# Shaping a nanobody against a DUF3343 protein

A glutamate on a strand near the end of the target, a DUF3343 domain-containing protein from Proteocatella, is the meeting point for all three binding loops of the starting nanobody. Every structure and outcome described here is a model's prediction, with no experiment behind it.

Target: MYLISFKSTHHAMMMEMKVKEKNLKALTIPTPRAISNSCGMSIKLMEEVELEKLVEIVEKEDLKILGIFKVGDNTLEMVYEGR

Starting nanobody: QVQLVESGGGLVQAGGSLRLSCAVSGRTSSDLSVGWFRQAPGKEREFVAGIYANSDLTYVADSAKGRFTISRDNAKNSVYLQMDSLKPEDTALYYCAARTSSNRYRPFLPERMEYWGQGTQVTVSS

This is the structural model for those sequences.
């Protein structure tokens, strides 16, 4: 399952709207400290979604992210670099 | 040509600290994603910590979290790995590696790193 961390709350809210539009199950959570010590918001996908589909949304909407991460047992691996 | 030169390795007792340096030449270090990797004898090379191109974002492997800190000094064109609370299992050959942001997928996979240093030995005695 993937987690997308955003540089701004505005972009996190835009992503939240997009996941609802596409009928994707997701939770909005505070950005884990493993990713950033700053306050921030992230969207955690609660179902299997292809990474390429998430990248397409982020790029088409020009959302500024810290990255896309794969969530595992006690692990967060960056699978797509932010800009 | 980008070159990476590690330094700062050595012998240290458990609980001690070391700072590894990765001097970057041939390109501005801030244009590169720079990672530290390590390989113990008989084990596969593993990611330790990384700092992303054009950002302050860092990523530290779970085995090193809370103990290791990665940073960049743009004035010295260098990346540092501060290792605190060292354990015998941290004993390994530590490599600095770097890549450009031309491919944004999985930035710290060893096979995707474009430049490698020669490595610096860290030995932690009990």
């Amino acid at each position: 399952m993937y987690l997308i961390s955003f540089k701004s709350t505005h972009h996190a809210m835009m992503m939240e709207m997009k996941v609802k539009e596409k009928n994707l199950k997701a939770l909005t959570i505070p950005t884990p400290r493993a990713i950033s010590n700053s306050c921030g918001m992230s969207i955690k996908l609660m179902e299997e979604v292809e990474l390429e589909k998430l990248v397409e949304i982020v790029e088409k909407e020009d959302l500024k992210i810290l990255g896309i991460f794969k969530v595992g047992d006690n692990t967060l691996e960056m699978v797509y670099e932010g800009r | 040509q980008v070159q990476l030169v590690e330094s700062g390795g050595g012998l240290v007792q458990a609980g001690g600290s070391l700072r590894l340096s990765c001097a970057v030449s041939g390109r501005t270090s801030s244009d590169l994603s720079v990672g530290w990797f390590r390989q113990a004898p008989g084990k596969e090379r593993e990611f330790v910590a990384g700092i992303y191109a054009n950002s302050d974002l860092t990523y530290v492997a779970d085995s090193a979290k809370g103990r290791f800190t990665i940073s960049r000094d743009n004035a010295k064109n260098s990346v540092y790995l501060q290792m605190d609370s060292l354990k015998p299992e941290d004993t390994a050959l530590y490599y600095c590696a770097a890549r450009t942001s031309s491919n944004r997928y999985r930035p710290f996979l060893p096979e995707r790193m474009e430049y490698w240093g020669q490595g610096t030995q860290v030995t932690v005695s009990s």

Numbering runs sequentially along each chain, without an antibody scheme. The glutamate is target Glu81. The binder's CDR3 pairs with the backbone of this strand and reaches helical target residues Leu51, Val55 and Glu59, while CDR2 covers target Ile35, Leu66 and Leu76 through Met78. Each variant is built on the best design so far, the incumbent, and compared with it.

## Leu57 to Asn

Mutating CDR2 Leu57 to Asn is predicted to impair binding. The leucine rests against target Ile35 and Leu66, a greasy surface that probably suits an amide poorly. The model cannot place the variant reliably, and leucine stays.

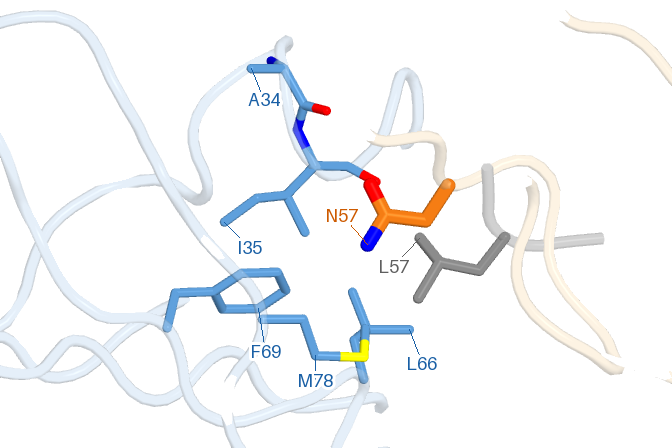
Leu57 to Asn, with the old side chain gray, the new one orange, and target residues including Ile35 and Leu66 blue. Dashes in these pictures mark polar contacts in a single prediction; some don't hold up in repeat predictions, and the text doesn't count them.

## Arg106 to Tyr

With CDR3 Arg106 changed to Tyr, predicted binding is improved. Tyrosine gives up a salt bridge to target Glu77, keeps the packing and backbone hydrogen bond with Val79, and reaches Leu51. The added nonpolar contact seems to outweigh the lost charge pair. This variant becomes the incumbent.

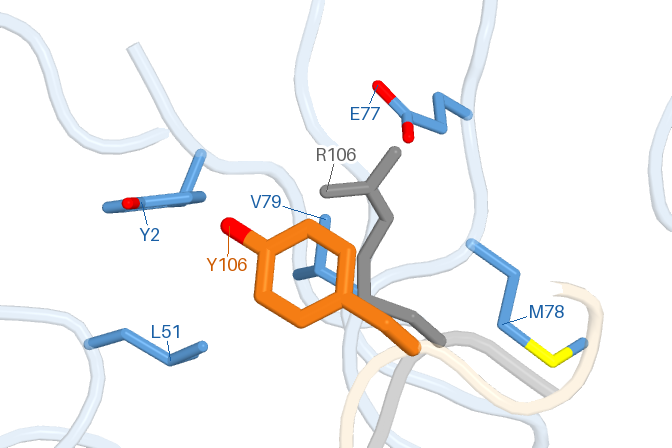
Arg106 to Tyr beside target Leu51, Glu77 and Val79.

## Tyr59 to Lys

CDR2 Tyr59 to Lys scores below the incumbent and is dropped. The tyrosine lies across target Leu76, Glu77 and Met78. No dependable pose emerges for lysine, whose flexible, charged chain is probably a poor substitute for a ring.

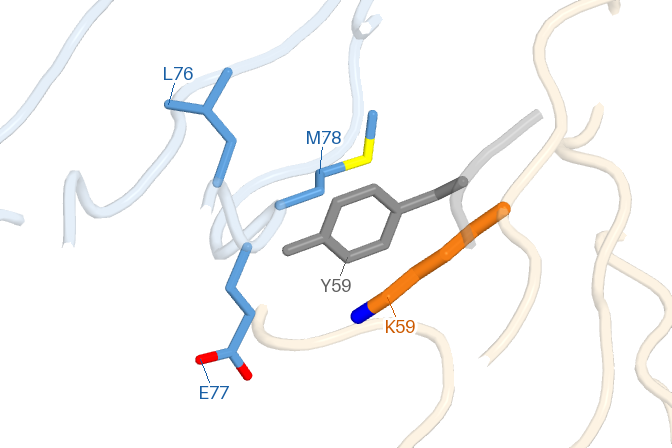
Tyr59 to Lys with target Leu76, Glu77 and Met78.

## Leu57 to Ile

Changing binder Leu57 to Ile is expected to enhance affinity, and the mutation is kept. Isoleucine retains target Ile35 and trades Leu66 for Met78. Binder Tyr52 gains a hydrogen bond to the Met78 backbone, and binder Ser101 one to Glu81. Different branching may seat the loop better while preserving its hydrophobic character.

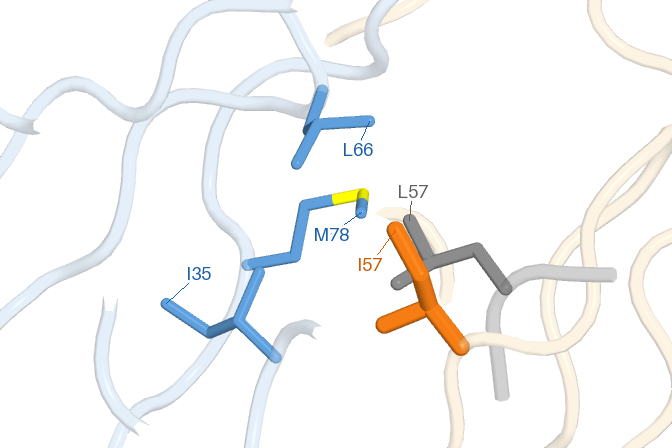
Leu57 to Ile among target Ile35, Leu66 and Met78.

## Tyr59 to Phe

Binder Tyr59 to Phe reduces predicted binding, so tyrosine remains. Without its hydroxyl, the ring keeps target Leu76 but leaves Glu77 for Phe69 and Met78. The new hydrogen bonds from binder Tyr52 and Ser101 disappear, as does the Ile57 contact with target Met78, suggesting that the ring moves at its neighbours' expense.

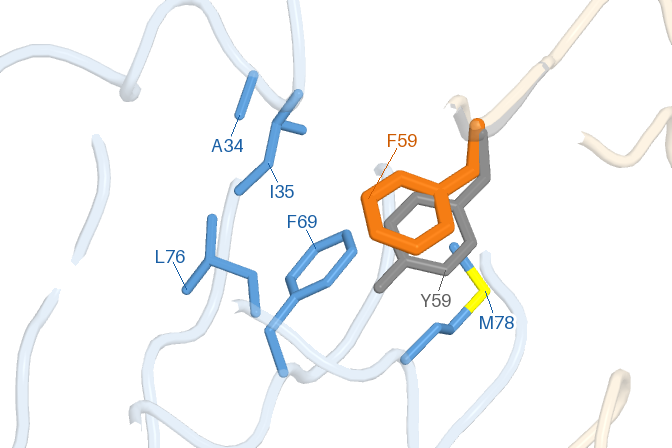
Tyr59 to Phe near target Phe69, Leu76 and Met78, with the old binder laid onto the new pose.

## Tyr106 to Arg

Returning binder Tyr106 to Arg scores far below the incumbent. Tyrosine lies against target Leu51 and Val79, whereas the revertant has no trustworthy placement. This again suggests that the patch favors a ring, which is retained.

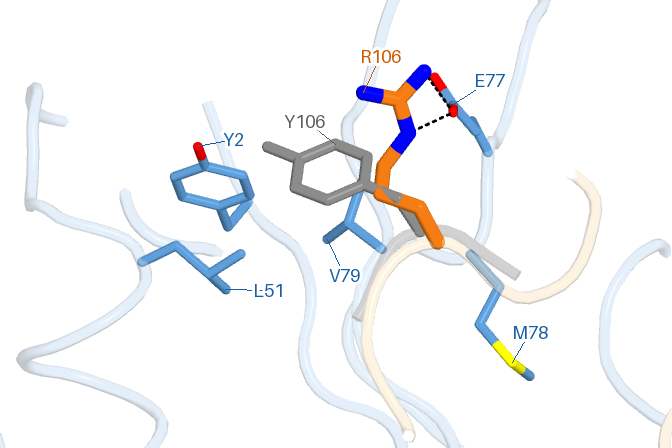
Tyr106 to Arg beside target Leu51, Glu77 and Val79.

## Tyr52 to Phe, Tyr59 to Asp and Arg104 to Trp

Combining Tyr52 to Phe, Tyr59 to Asp and Arg104 to Trp makes the nanobody much less likely to bind, by the model. The mutations remove a hydroxyl suited to bonding with target Met78, put an acid near target Glu77, and eliminate the charge paired with target Glu59. The pose is uncertain, blame cannot be divided, and all are discarded.

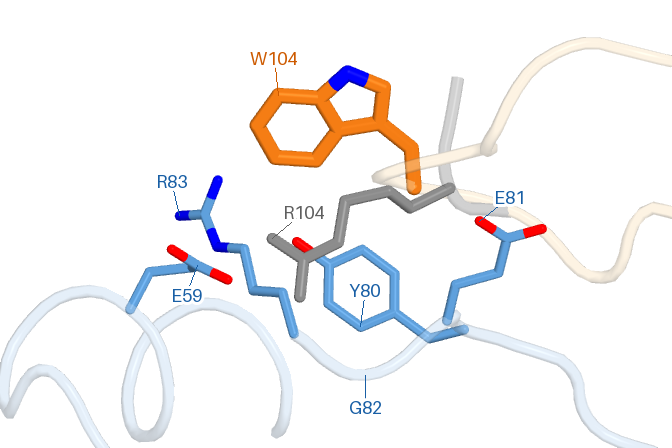
Arg104 to Trp, laid onto the earlier pose, with target Glu59, Tyr80 and Glu81.

## Ile57 to Asn

Binder Ile57 to Asn is expected to reduce affinity and is rejected. The pose shifts, and asparagine leaves target Ile35 and Met78 to graze Lys7 and Arg83. Binder Tyr59 also slips from target Leu76 and Glu77 to Phe69. A hydrophobic residue at 57 appears to hold CDR2 in place.

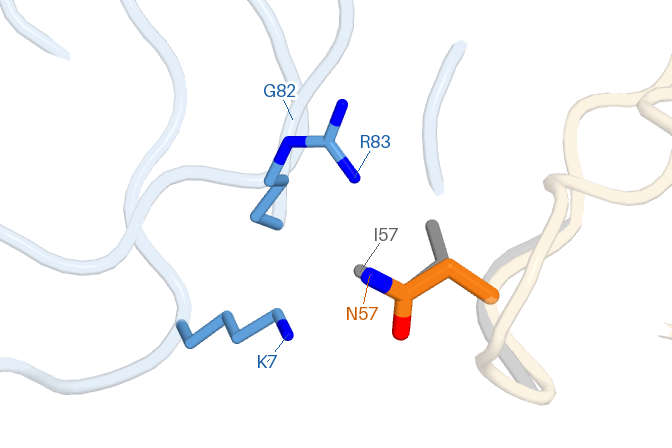
Ile57 to Asn near target Lys7, Gly82 and Arg83, with the old binder superposed on the new pose.

## Tyr59 to Ile

Predicted binding is reduced when binder Tyr59 becomes Ile. Isoleucine meets target Phe69 in place of Leu76 and Glu77, and the neighbouring interactions lost with phenylalanine vanish here too. A short, branched chain probably covers this surface less well. The incumbent stands.

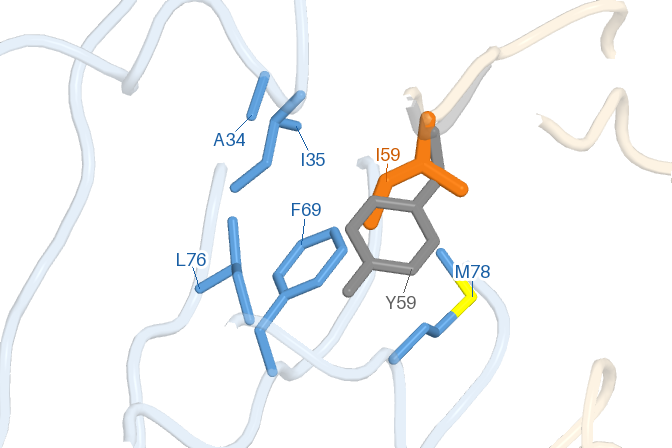
Tyr59 to Ile near target Phe69 and Leu76, with the old binder laid onto the new pose.

## Arg104 to Tyr and Tyr105 to Phe

Together, CDR3 Arg104 to Tyr and Tyr105 to Phe are predicted to impair binding severely. In the incumbent, arginine pairs with target Glu59 and hydrogen-bonds to Tyr80, while the adjacent ring covers target Leu51, Val55 and Tyr80. Lost charge is a plausible cause, but neither mutation is isolated and no reliable complex results. Neither is kept.

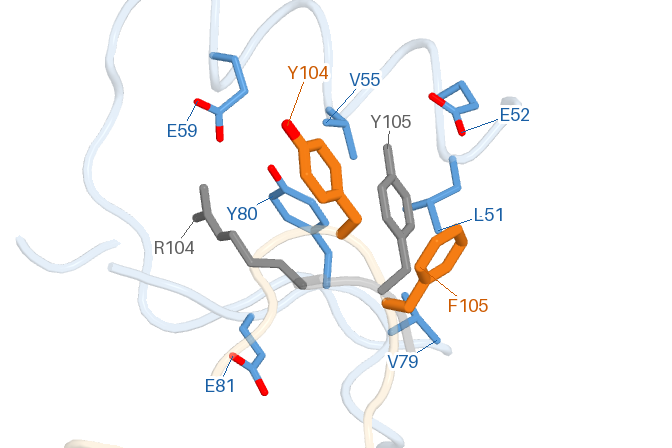
Arg104 to Tyr and Tyr105 to Phe, laid onto the earlier pose, with target Leu51, Val55, Glu59 and Tyr80.

## Tyr52 to Gly and Tyr59 to Phe

Pairing Tyr52 to Gly with Tyr59 to Phe in CDR2 scores above the incumbent, and both carry forward. Glycine surrenders the contacts with target Met78, but phenylalanine now spreads over target Ala34, Ile35, Phe69, Leu76, Glu77 and Met78. Binder Thr58 and Val60 gain backbone hydrogen bonds with target Ser36 and Ala34, respectively.

Phenylalanine alone scored below this same incumbent, so its value depends on context. Removing bulky Tyr52 may let the loop settle closer, although glycine is not tested alone.

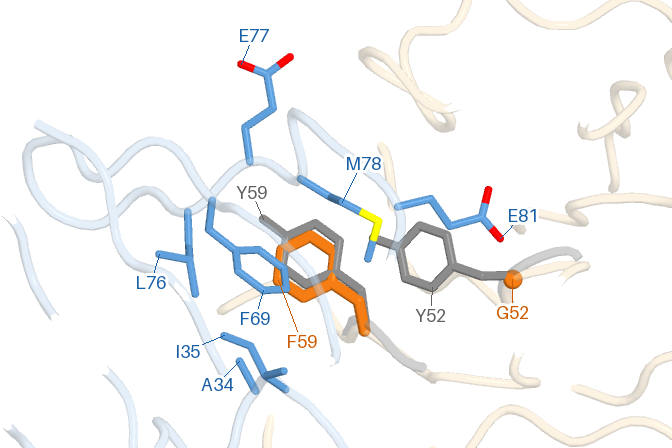
Tyr52 to Gly and Tyr59 to Phe near target Ile35, Phe69, Met78 and Glu81, with the old binder laid onto the new pose.

## Leu109 to Glu

CDR3 Leu109 to Glu sharply reduces predicted binding and is dropped. Leucine only brushes target Glu77, and glutamate finds no lasting partner, so direct contacts explain little. Charge repulsion or a disturbed loop might be why binder Tyr106 loses target Leu51 and Glu77, and Thr58 its bond to target Ser36.

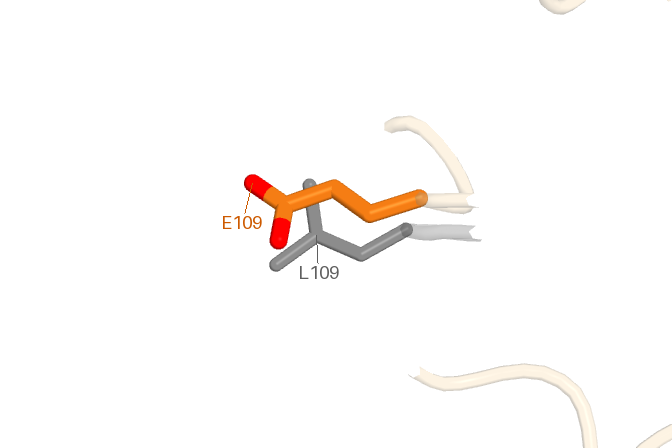
Leu109 to Glu, with the old binder laid onto the new pose and no target residue near enough to draw.

## Arg104 to Val

Replacing binder Arg104 with Val is expected to reduce affinity greatly. Valine keeps the backbone pairing with target Glu81 but loses the Glu59 salt bridge, the Tyr80 hydrogen bond and the surrounding packing. CDR2 also loses its backbone bonds to target Ala34 and Ser36. Arginine stays, its length and charge both apparently useful.

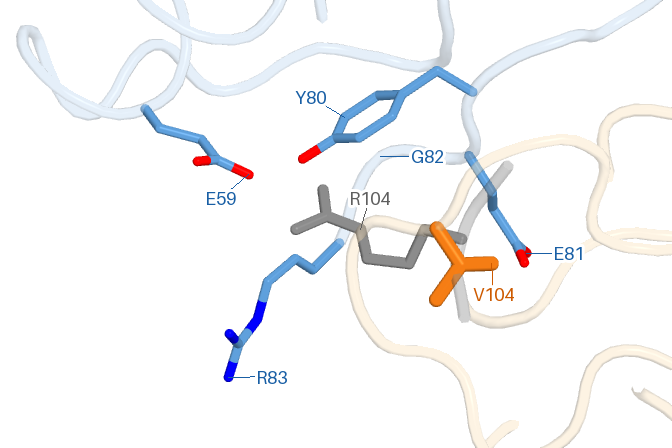
Arg104 to Val with target Glu59, Tyr80 and Glu81.

## Ser55 to Ala

By the model, CDR2 Ser55 to Ala makes the nanobody more likely to bind. Serine hardly reaches target Lys7 and Gly82, whereas alanine sits against Arg83. Binder Ile57 gains contact with target Gly82, and Thr58 adds a hydrogen bond to target Ser36, suggesting a snugger loop. Alanine joins the incumbent.

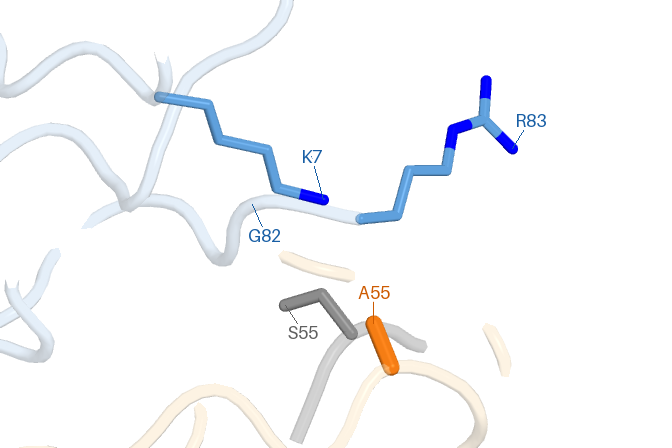
Ser55 to Ala near target Lys7, Gly82 and Arg83.

## Tyr106 to Val

Binder Tyr106 to Val scores far below the incumbent and is set aside. Tyrosine here lies on target Glu77 and Val79, and the valine variant cannot be placed with confidence. Hydrophobicity alone seems insufficient without the ring's reach.

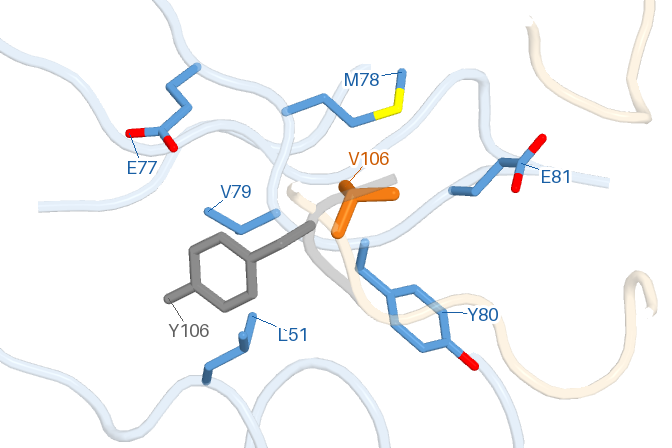
Tyr106 to Val beside target Leu51, Glu77 and Val79.

## Ala55 to Ser, Tyr105 to Phe and Glu114 to Asp

The binder mutations Ala55 to Ser, Tyr105 to Phe and Glu114 to Asp are jointly predicted to improve binding, and all are adopted. Serine keeps the contact with target Arg83. Phenylalanine loses the packing and hydrogen bond with target Glu52 but retains Leu51, Val55 and Tyr80, a largely nonpolar patch. Neither acid at CDR3 position 114 engages the target steadily. These contacts do not explain the gain, and no single mutation can claim it.

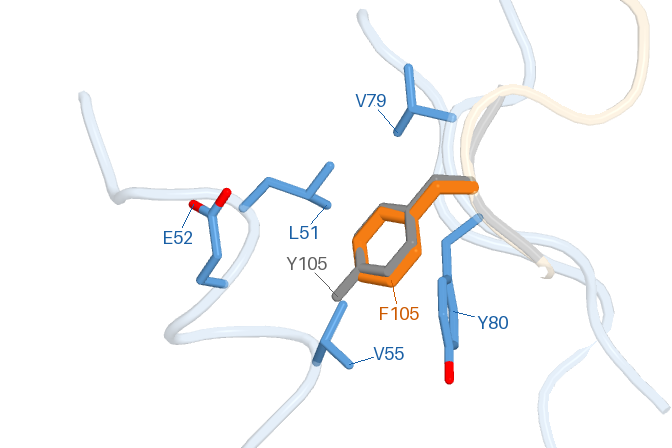
Tyr105 to Phe among target Leu51, Glu52, Val55 and Tyr80.

## Phe105 to Tyr and Leu109 to Asn

Predicted binding is greatly reduced by CDR3 Phe105 to Tyr with Leu109 to Asn, and the pair is rejected. A hydroxyl returns to the ring facing target Leu51, Val55 and Tyr80, and an amide replaces the leucine skimming target Glu77. No convincing pose results. As with glutamate, a polar residue at 109 may unsettle the loop, but the two effects cannot be separated.

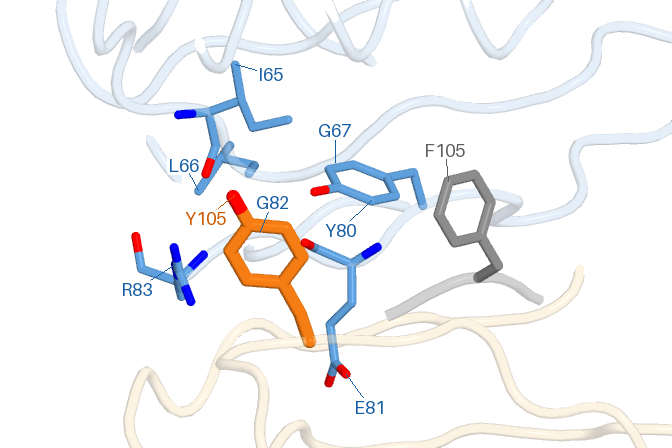
Phe105 to Tyr, laid onto the earlier pose, with target residues including Ile65, Leu66 and Tyr80.

## Phe59 to Ser

Binder Phe59 to Ser is predicted to impair binding substantially. Serine makes only glancing contact with target Ala34, Phe69, Leu76 and Met78, probably leaving the hydrophobic patch underfilled. Phenylalanine is retained.

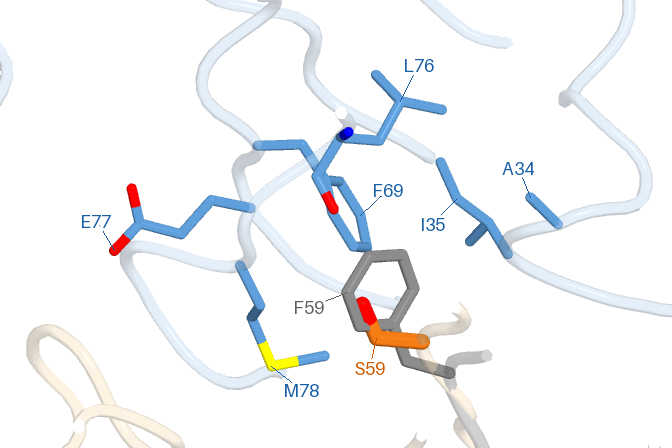
Phe59 to Ser among target Ala34, Phe69, Leu76 and Met78.

## Thr58 to Ser

CDR2 Thr58 to Ser scores below the incumbent, so threonine stays. The hydrogen bonds to target Ser36 disappear, even though they come from the binder's backbone. Threonine's branching may hold that backbone in the extended shape needed for pairing.

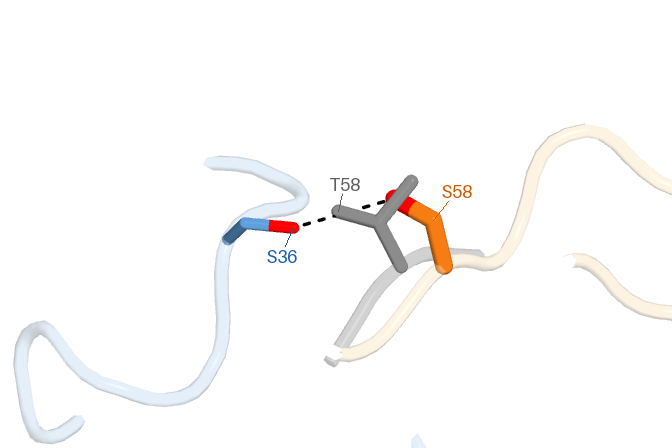
Thr58 to Ser beside target Ser36.

## What this target wants from a binder

The best design is the variant that introduces Ala55 to Ser, Tyr105 to Phe and Glu114 to Asp. It scores far above the start, with a confidently predicted interface, and differs from it by Gly52, Ile57, Phe59, Phe105, Tyr106 and Asp114.

Final nanobody: QVQLVESGGGLVQAGGSLRLSCAVSGRTSSDLSVGWFRQAPGKEREFVAGIGANSDITFVADSAKGRFTISRDNAKNSVYLQMDSLKPEDTALYYCAARTSSNRFYPFLPERMDYWGQGTQVTVSS

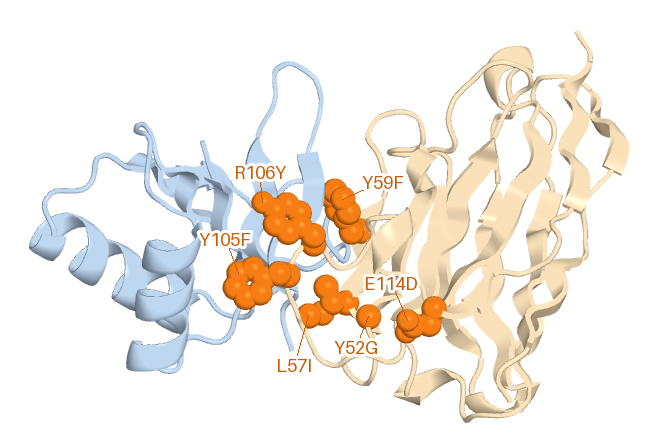
The final complex, with the target pale blue, the binder pale orange and side chains that differ from the start as orange spheres.

The predictions favor a CDR3 that pairs with the target backbone at Val79 and Glu81. It carries arginine at 104 to reach target Glu59 and Tyr80, an aromatic ring at 105 over target Leu51 and Val55, and tyrosine at 106 against target Val79.

In CDR2, they favor hydrophobic isoleucine at 57, threonine at 58 for backbone pairing with target Ser36, and phenylalanine at 59, accompanied by glycine at 52, to cover the patch around target Phe69, Leu76 and Met78.

They disfavor asparagine at binder position 57, nonaromatic residues at 59 or 106, and loss of Arg104. Polar replacements for binder Leu109 also fare poorly in the model, even though that leucine scarcely meets the target.